# Sequence changes in a minibinder against a DUF3572 protein

The target is a DUF3572 domain-containing protein from Hyphomicrobiales.

Target sequence: MQNRSIPRFKQRLSSQDAEILAIAALTFLAAEPERLERFVALSGLTPENLRAAAATPGFLAAVLDHLCSDELLLLAFAANGEHDPAMIEEARTILSPPPTEA

Starting binder sequence: QEEIFSRIRRREYRRLAIRLLLEIFKGSGGNKKAKRIIIKIMNIFFSMFDEEFKKPDKKDPKKKRLIEFIFDIIYIALYKIYKLANN

The two are predicted to dock like this:
């Protein structure tokens, strides 16, 4: 009996909590046009594909990927919503598929 | 055509906003974090609604399309968080 991992002391996000955080991030981006335009330009969203893209399983993860790739944006969102930046990165991990290491 | 599409969108956003407001006041169930986020989304929506739906800027079609795109995103966010709040 030897497969016991170290307990995760700092992570308590459920999948639902991660989704809630990603939706909050999306609305944070939408509240300021310059931030939203950058997300849209980098992600390839258009008015024509938006509803289809939003229905895909990876949409919310992509929102968090955008935040996590831009440290100043990540910190701005974290400060705005009183979120821990580490929890935002954890939410991104929860919503993403596992790495393809095998 | 764009004008008709914009009016339909505005009505959808208003109905969704009213439904979400009623769910917040009604519910003791659901996720508290989701309810706080709904309140933030409603504040953004009503701020934009007052500015853009009352006085659309027809002289700048690029700005009008950007604003409608933002409302589509807000609509999607409202729908997604509403579904989570009622789980």
């Amino acid at each position: 009996m030897q497969n016991r991992s170290i307990p995760r002391f700092k992570q308590r996000l459920s999948s639902q909590d991660a989704e809630i955080l990603a939706i909050a991030a999306l609305t944070f981006l939408a509240a300021e046009p310059e931030r939203l335009e950058r997300f849209v330009a980098l992600s390839g969203l258009t008015p024509e594909n938006l509803r289809a893209a939003a229905a895909t399983p990876g949409f919310l993860a992509a929102v968090l990927d955008h935040l996590c790739s831009d440290e100043l944006l990540l910190l701005a969102f974290a400060a705005n919503g009183e979120h821990d930046p580490a929890m935002i990165e954890e939410a991104r991990t929860i919503l993403s598929p596992p790495p393809t290491e095998a | 055509q764009e004008e008709i599409f914009s009016r339909i969108r505005r009505r959808e956003y208003r109905r969704l906003a009213i439904r979400l407001l009623l769910e917040i006041f009604k519910g003791s169930g659901g996720n508290k974090k989701a309810k706080r986020i709904i309140i933030k989304i409603m504040n953004i929506f009503f701020s934009m609604f007052d500015e853009e739906f009352k006085k659309p800027d027809k002289k700048d079609p690029k700005k009008k399309r950007l604003i409608e795109f933002i409302f589509d995103i807000i609509y999607i966010a409202l729908y997604k968080i509403y579904k989570l709040a009622n789980n």

All structures and shifts in binding described here are computational predictions, not measurements.

## Round 1: Phe69→Ser + Asp72→Asn + Leu84→Phe

The variant ranks far lower than the starting design, which remains the working design. Binder Phe69, in helix 3, lies against target Val40, Leu45, Thr46, Pro47 and Leu50, and a small, polar serine would leave this largely nonpolar patch uncovered. Binder Asp72 has little contact to lose, while Leu84 sits on target Glu19 and Ile20, where a ring may fit poorly. The variant cannot be placed reliably on the target, so the loss of Phe69 is only a plausible cause.

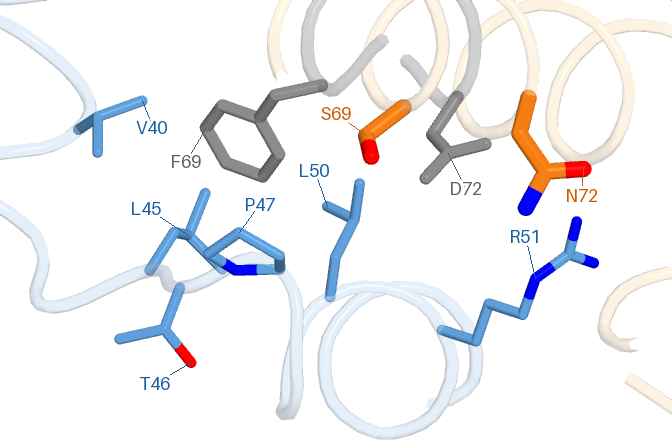
Phe69→Ser + Asp72→Asn overlaid on the earlier pose near target Val40, Pro47 and Leu50, with old side chains gray, new ones orange and target residues blue. Each close-up shows one of several predicted models, with close polar atoms joined by dashes; some don't hold up in repeat predictions, and the text doesn't count them.

## Round 2: Arg9→Tyr + Ala77→Ile + Ile81→Asn

Predicted binding is much weaker, and the changes are dropped. Replacing binder Arg9 in helix 1 removes a positive charge near target Arg51, but any benefit is outweighed. In helix 3, Asn81 brings a polar amide to where isoleucine covers target Ile20 and Ile23, and Ile77 adds bulk facing target Leu26 and Thr27. Either could disrupt packing, and no dependable complex emerges to distinguish them.

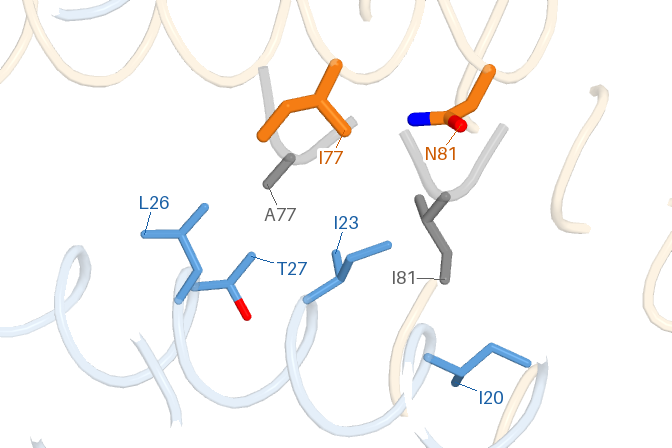
Ala77→Ile + Ile81→Asn overlaid on the earlier pose beside target Ile20, Ile23, Leu26 and Thr27.

## Round 3: Ile37→Val + Asp72→Leu

Predicted affinity is higher, and both changes enter the working design. Binder Asp72 only grazes the target, whereas Leu72 rests on target Pro47 and Leu50, extending the nonpolar surface beside binder Phe69. In helix 2, Val37 keeps the contact with target Ala24, although binder Asn31 loses its packing against target Ile20. Trading a carboxylate for a hydrocarbon side chain is the likelier source of the gain, but the two changes are not tested apart.

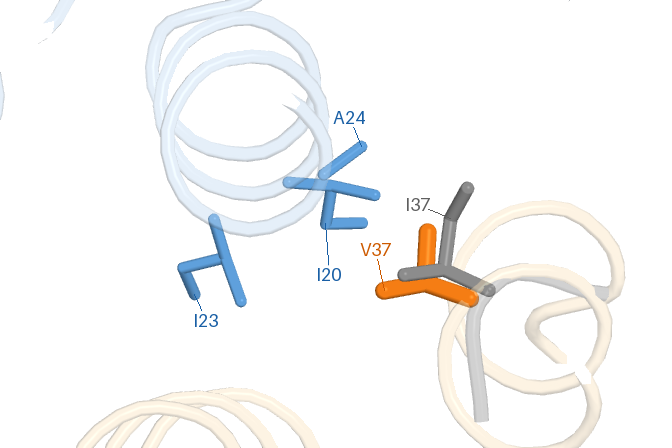
Ile37→Val with target Ile20, Ile23 and Ala24.

## Round 4: Ser47→Lys + Ile76→Val

The pair ranks about level with the working design and is not adopted. Binder position 47, in helix 2, makes no lasting contact as serine or lysine. Shortening binder Ile76 gives up target Leu50 but preserves target Ala54. The lost contact may matter little because binder Phe69 and Leu72 also cover that leucine.

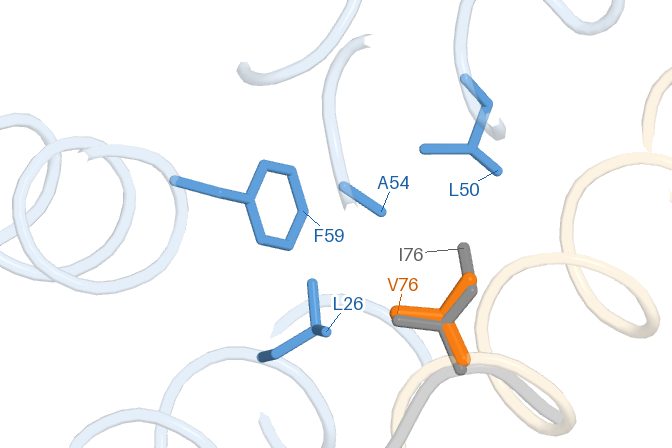
Ile76→Val among target Leu26, Leu50, Ala54 and Phe59.

## Round 5: Ser47→Lys + Leu84→Ile

This variant is a better predicted binder and becomes the working design. Near the end of helix 3, Ile84 still meets target Glu19 and Ile20, and it packs against target Gln16 where Leu84 makes a backbone hydrogen bond. Binder Lys47 again finds no stable partner. A better fit of the β-branched isoleucine is a reasonable inference, though a contribution from the lysine cannot be excluded.

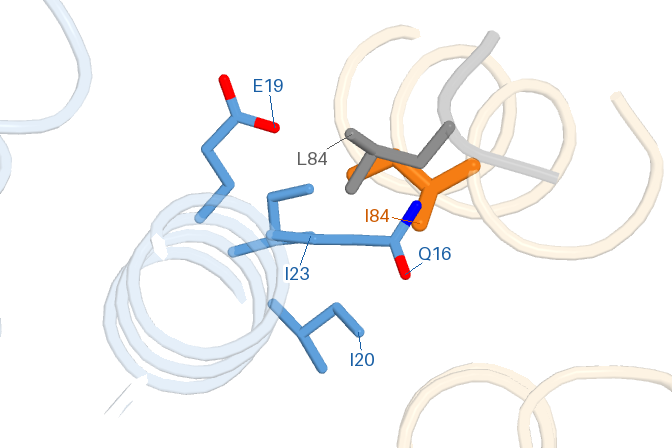
Leu84→Ile beside target Gln16, Glu19, Ile20 and Ile23.

## Round 6: Asn31→Ile + Lys40→Thr

Predicted affinity is essentially unchanged, and the working design stays as it is. Binder Asn31, in the loop before helix 2, forms a hydrogen bond to target Gln16 that disappears with isoleucine. Binder Thr40 settles against target Thr27, which the lysine hardly engages, but binder Ile44 loses that same threonine and binder Val37 loses target Ile23. The gains and losses appear to cancel.

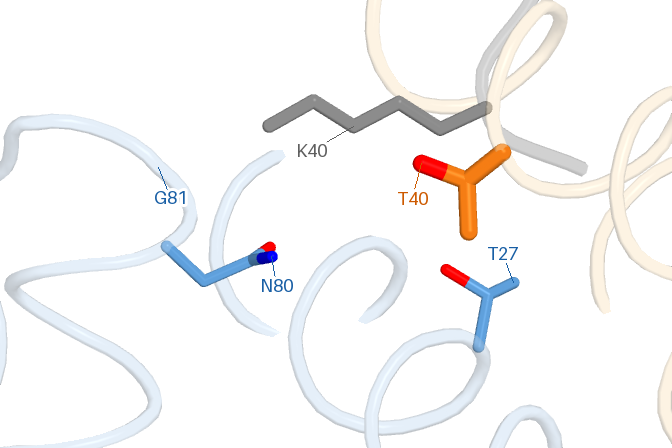
Lys40→Thr with target Thr27, Asn80 and Gly81.

## Round 7: Ala34→Gly + Lys62→Gln + Leu72→Phe

The combination is computed to be strongly unfavorable and is discarded. Binder Ala34 and Lys62 only brush target Ile20 and Glu37, respectively, while Leu72 lies on target Pro47 and Leu50. A rigid ring may not fit where the leucine does, and glycine could loosen helix 2 by making its backbone more flexible. With no trustworthy bound structure, both explanations remain tentative.

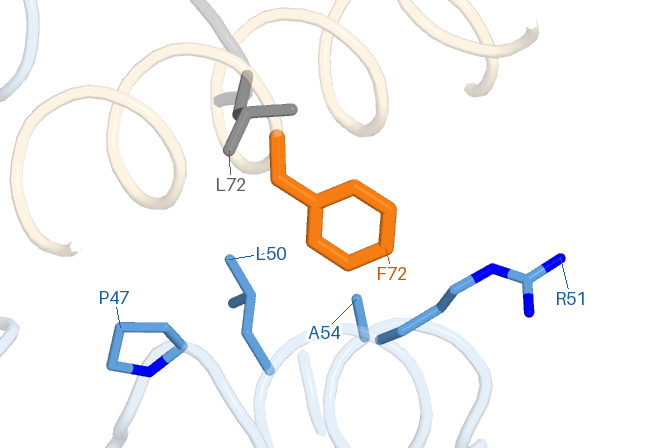
Leu72→Phe near target Pro47, Leu50, Arg51 and Ala54.

## Round 8: Ile70→Tyr + Lys80→Ala

Predicted affinity is far lower, so neither change is kept. Binder Lys80 reaches across target Ile23, Ala54, Phe59 and Leu60 and hydrogen-bonds to the backbone of that alanine. A methyl side chain cannot fill the same space. Binder Tyr70 meanwhile puts a large ring where isoleucine meets target Leu36. A cavity, crowding or both could explain why no well-defined binding mode is found.

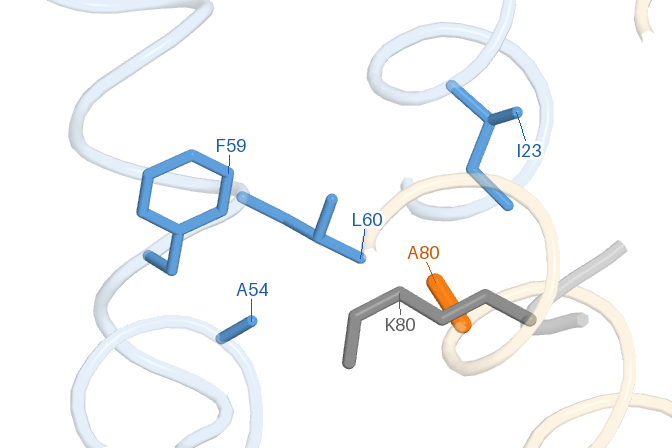
Lys80→Ala among target Ile23, Ala54, Phe59 and Leu60.

## Round 9: Leu66→Met + Phe69→Gln + Ile84→Glu

The result is a much poorer predicted binder and is set aside. Its placement is uncertain, but the old contacts suggest reasons. Binder Gln69 replaces the ring on the patch around target Val40 and Leu45 with an amide, and Glu84 brings a negative charge next to target Glu19 and nonpolar Ile20. Exchanging binder Leu66, which touches target Pro33, Leu36 and Glu37, for methionine is chemically milder but may also contribute.

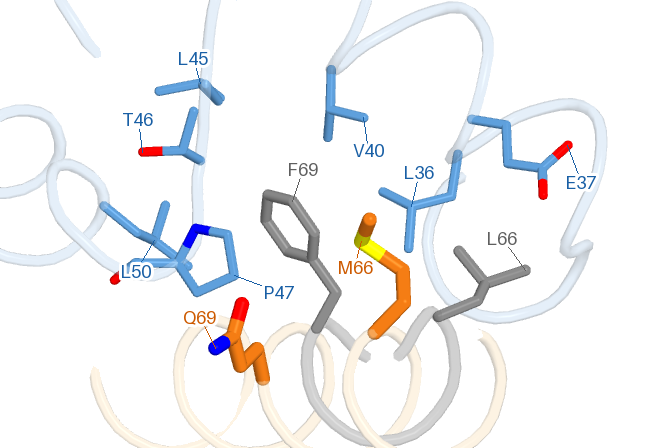
Leu66→Met + Phe69→Gln overlaid on the earlier pose near target Leu36, Glu37, Val40 and Leu45.

## Round 10: Asn31→His + Lys40→Leu + Ile44→Asn

These changes rank lower and are not carried forward. Binder His31 lacks the asparagine's hydrogen bond to target Gln16, and Asn44 retains target Ala31 but lets go of Thr27. Binder Leu40 picks up target Gly81, while binder Lys33 and Val37 lose their packing against target Ile20 and Ile23, respectively. Helix 2 seems to sit less snugly overall, although no single change can be blamed.

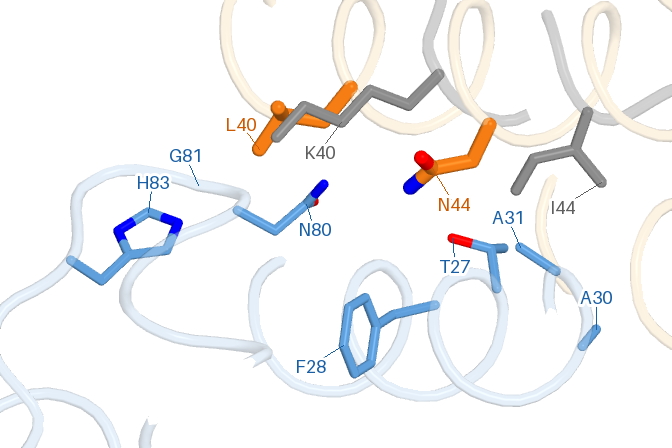
Lys40→Leu + Ile44→Asn with target Thr27, Ala31, Asn80 and Gly81.

## Round 11: Leu66→Met + Ala77→Met

Predicted binding is weaker, and the working design stands. Binder Met77 engages target Ile23, Leu26 and Thr27, which alanine scarcely reaches, and binder Ala34 gains target Ile20. However, binder Lys80 loses target Ile23, and Met66 gives up target Pro33 and Leu36, keeping only Glu37. The added bulk at position 77 may displace useful packing, or the loss at position 66 may outweigh the new contacts.

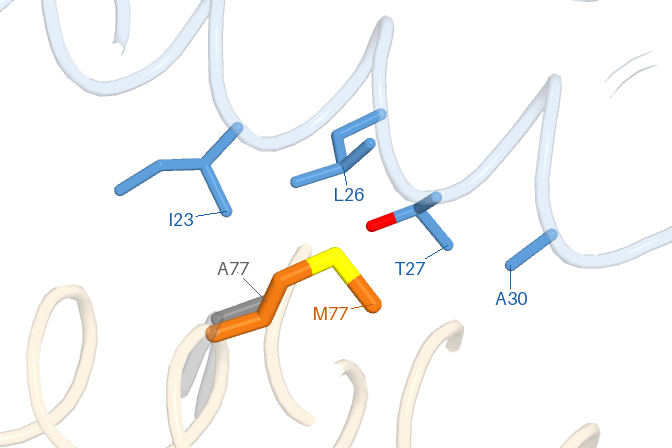
Ala77→Met facing target Ile23, Leu26, Thr27 and Ala30.

## Round 12: Arg36→Lys + Ile44→Val + Asp57→Lys

The set is computed to be favorable, and all three changes join the working design. Binder Val44 keeps target Ala31 and loses Thr27, while binder Met48 now rests on target Ala31 and Pro33. The smaller valine may let this part of helix 2 settle differently. Binder positions 36, in helix 2, and 57, in a loop, have no persistent target contact before or after, so the contacts do not explain any part they play.

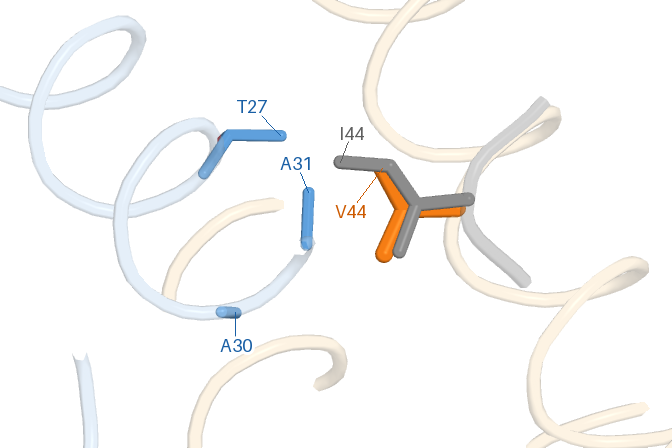
Ile44→Val beside target Thr27, Ala30 and Ala31.

## Round 13: Asn31→Pro + Ile76→Asn + Ala77→Pro

The variant ranks much lower and is rejected. Proline lacks a backbone amide hydrogen, so at binder position 77 it probably distorts helix 3, which carries most of the interface. Binder Asn76 also puts a polar group where isoleucine covers target Leu50 and Ala54. Loop residue Asn31 has only marginal contact by now, though proline could alter the turn. The model gives no reliable complex against which to check these ideas.

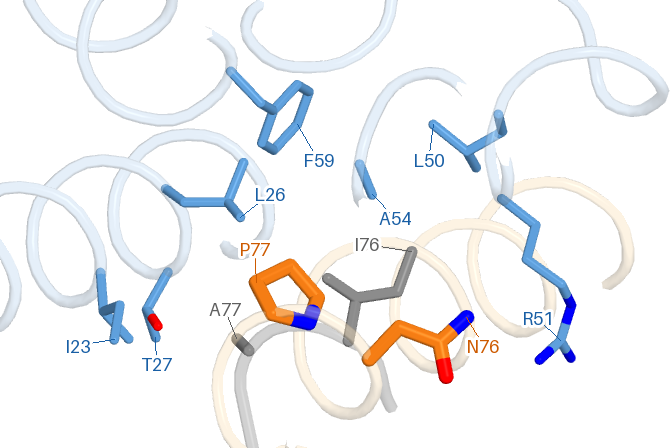
Ile76→Asn + Ala77→Pro near target Ile23, Thr27, Leu50 and Ala54.

## Round 14: Ile70→Val + Leu72→Ile + Ala77→Ser

Predicted binding is stronger, making this the new working design. Binder Leu72 at this stage contacts only target Pro47, whereas Ile72 also reaches Leu50 and Arg51. Binder Val70 largely withdraws from target Pro33 and Leu36, and Ser77, like alanine, only skims the surface.

Nearby, binder Leu66 gains target Leu36, Glu68 gains target Pro47 and Ile73 gains target Ala30, while Met48 loses target Ala31 and Pro33. The pattern suggests that helix 3 reseats as a whole, and the benefit cannot be assigned to one change.

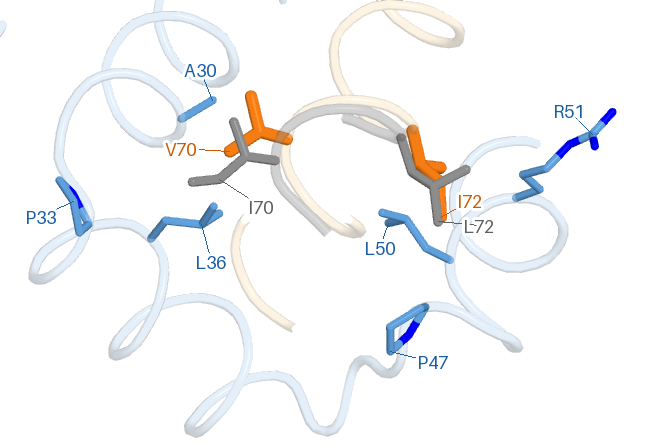
Ile70→Val + Leu72→Ile with target Pro33, Leu36, Pro47, Leu50 and Arg51.

## Round 15: Ile72→Leu + Ile81→Leu

The variant is a poorer predicted binder, so both isoleucines stay. Binder Leu72 loses target Arg51, and Leu81 keeps target Ile23 but loses Ile20. Binder Ile84 also parts from target Glu19, and a new hydrogen bond from binder Lys40 to target Asn80 does not compensate. Because leucine and isoleucine are similar in size and hydrophobicity, the position of the branch appears to matter at one or both sites.

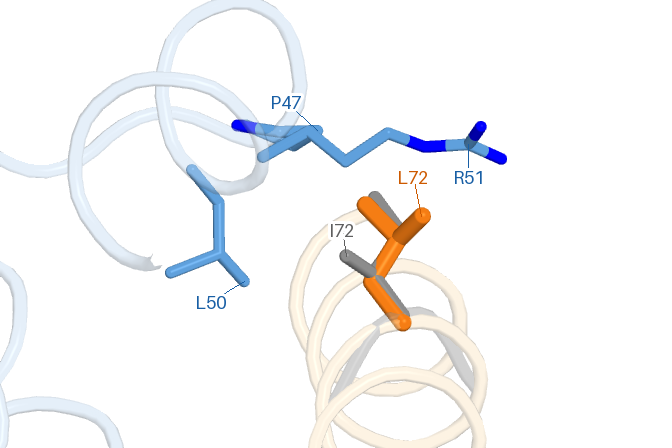
Ile72→Leu beside target Pro47, Leu50 and Arg51.

## Round 16: Asp50→Ala + Ile76→Val + Lys80→Met

The changes are computed to be roughly neutral and are not retained. Binder position 50, in helix 2, stays out of steady contact, and Val76 trades target Leu50 for Arg51. Binder Met80 keeps target Ile23 and Leu60 but loses both the packing and the hydrogen bond at target Ala54.

Elsewhere, binder Arg9 forms a salt bridge with target Glu48, Tyr13 meets target Arg51 and Ile73 meets target Leu50. Together with round 8, this suggests that length matters more than charge at position 80, although the new contacts could mask a cost.

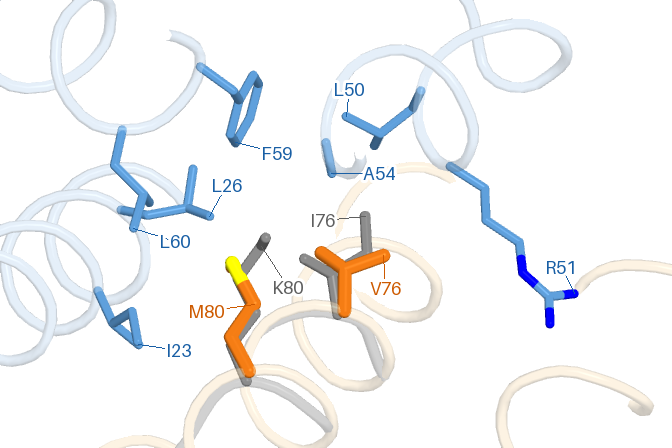
Ile76→Val + Lys80→Met among target Ile23, Leu50, Arg51, Ala54 and Leu60.

## Round 17: Ala34→Gly + Lys40→Pro + Phe69→His

Predicted affinity is much lower, and the set is dropped. Binder His69 keeps a ring but is smaller and more polar than phenylalanine, probably a poor match for target Val40, Leu45 and Leu50. Binder Ala34 and Lys40 contribute little direct contact, yet glycine and proline could both destabilize helix 2. No convincing bound arrangement is obtained, and damage to the fold cannot be separated from damage to the interface.

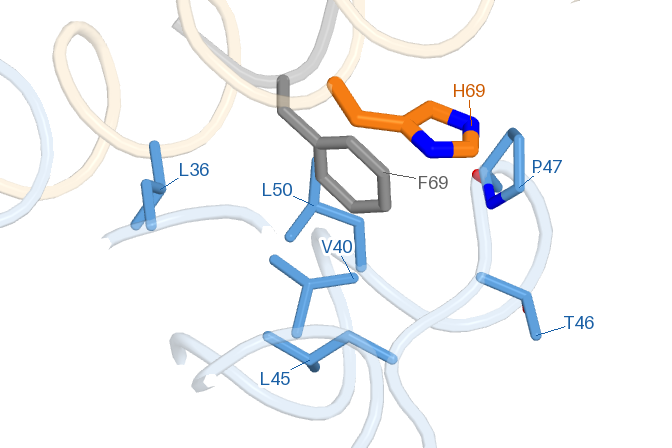
Phe69→His with target Val40, Leu45, Thr46, Pro47 and Leu50.

## Round 18: Ala34→Gly + Ser77→Tyr

This pair ranks far lower, leaving the working design in place. Binder Ser77 faces target Ile23, Leu26 and Thr27 with only light contact, but the gap may be too narrow for tyrosine, as the setbacks involving isoleucine and methionine also suggest. Binder Gly34, near target Ile20, again appears in a variant with no settled position on the target, so it is also suspect.

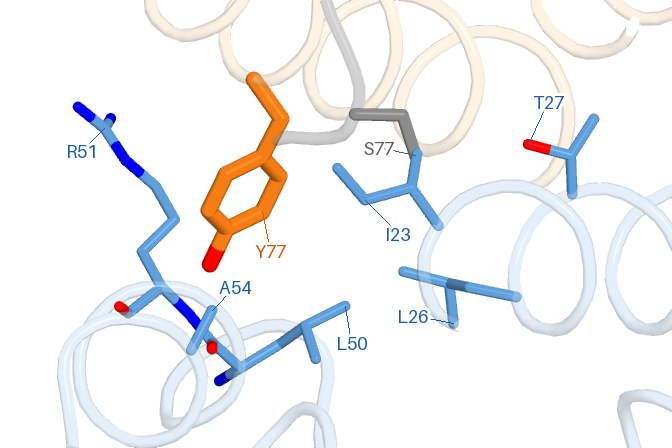
Ser77→Tyr overlaid on the earlier pose near target Ile23, Leu26 and Thr27.

## Round 19: Arg65→Tyr + Ile81→Arg

Predicted binding is far weaker, and neither change is adopted. Binder Ile81 covers target Ile20 and Ile23, and burying a charged arginine against those hydrocarbon side chains should be costly. Binder Arg65, earlier in helix 3, leans on target Pro47, a contact that tyrosine may disturb. The variant's binding geometry is unresolved, so these readings rest on the old contacts.

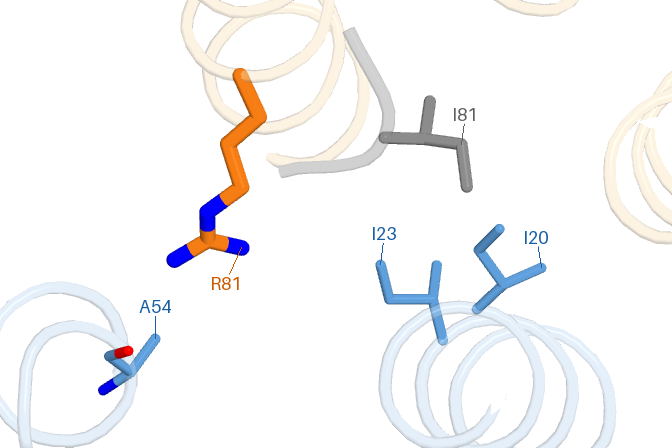
Ile81→Arg overlaid on the earlier pose beside target Ile20, Ile23 and Ala54.

## Final design and target preferences

The best design overall is that of round 14, which ranks far higher than the start and has a confidently predicted interface. It carries Arg36→Lys + Ile37→Val + Ile44→Val + Ser47→Lys + Asp57→Lys + Ile70→Val + Asp72→Ile + Ala77→Ser + Leu84→Ile.

Final binder sequence: QEEIFSRIRRREYRRLAIRLLLEIFKGSGGNKKAKKVIIKIMNVFFKMFDEEFKKPKKKDPKKKRLIEFVFIIIYISLYKIYKIANN

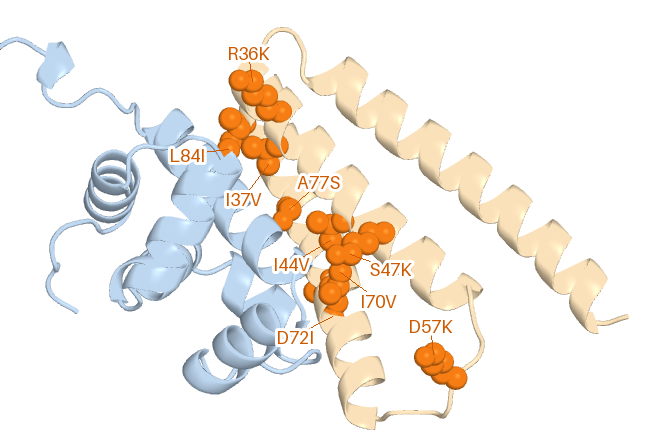
The final complex, with the target pale blue, the binder pale orange and side chains that differ from the start as orange spheres.

The predictions favor a largely nonpolar face on binder helix 3. Phe69 covers the patch around target Val40, Leu45 and Pro47, and branched aliphatic residues at binder positions 66, 72, 73 and 76 extend the contact over target Leu26, Leu36, Leu50 and Ala54. Isoleucine is the favored choice at binder position 72, and at 81 and 84 around target Ile20. Binder position 80 appears to need a long side chain, lysine or methionine, that reaches target Ile23 and Leu60, whereas position 77 fares best with a small alanine or serine.

Binder helix 2 adds compact hydrophobic support, with Val37, Ile41 and Val44 lying along target Ala24, Thr27 and Ala31. Salt bridges from binder Lys33 to target Asp17 and from binder Lys62 to target Glu37 flank this packing.

The predictions disfavor variants with polar or charged residues at binder positions 69, 76, 81 and 84, aromatic rings at 70, 72 and 84, bulk at 77, alanine at 80, or glycine and proline in the contacting helices. Because every round combines changes, each of these preferences is an inference from the overall pattern.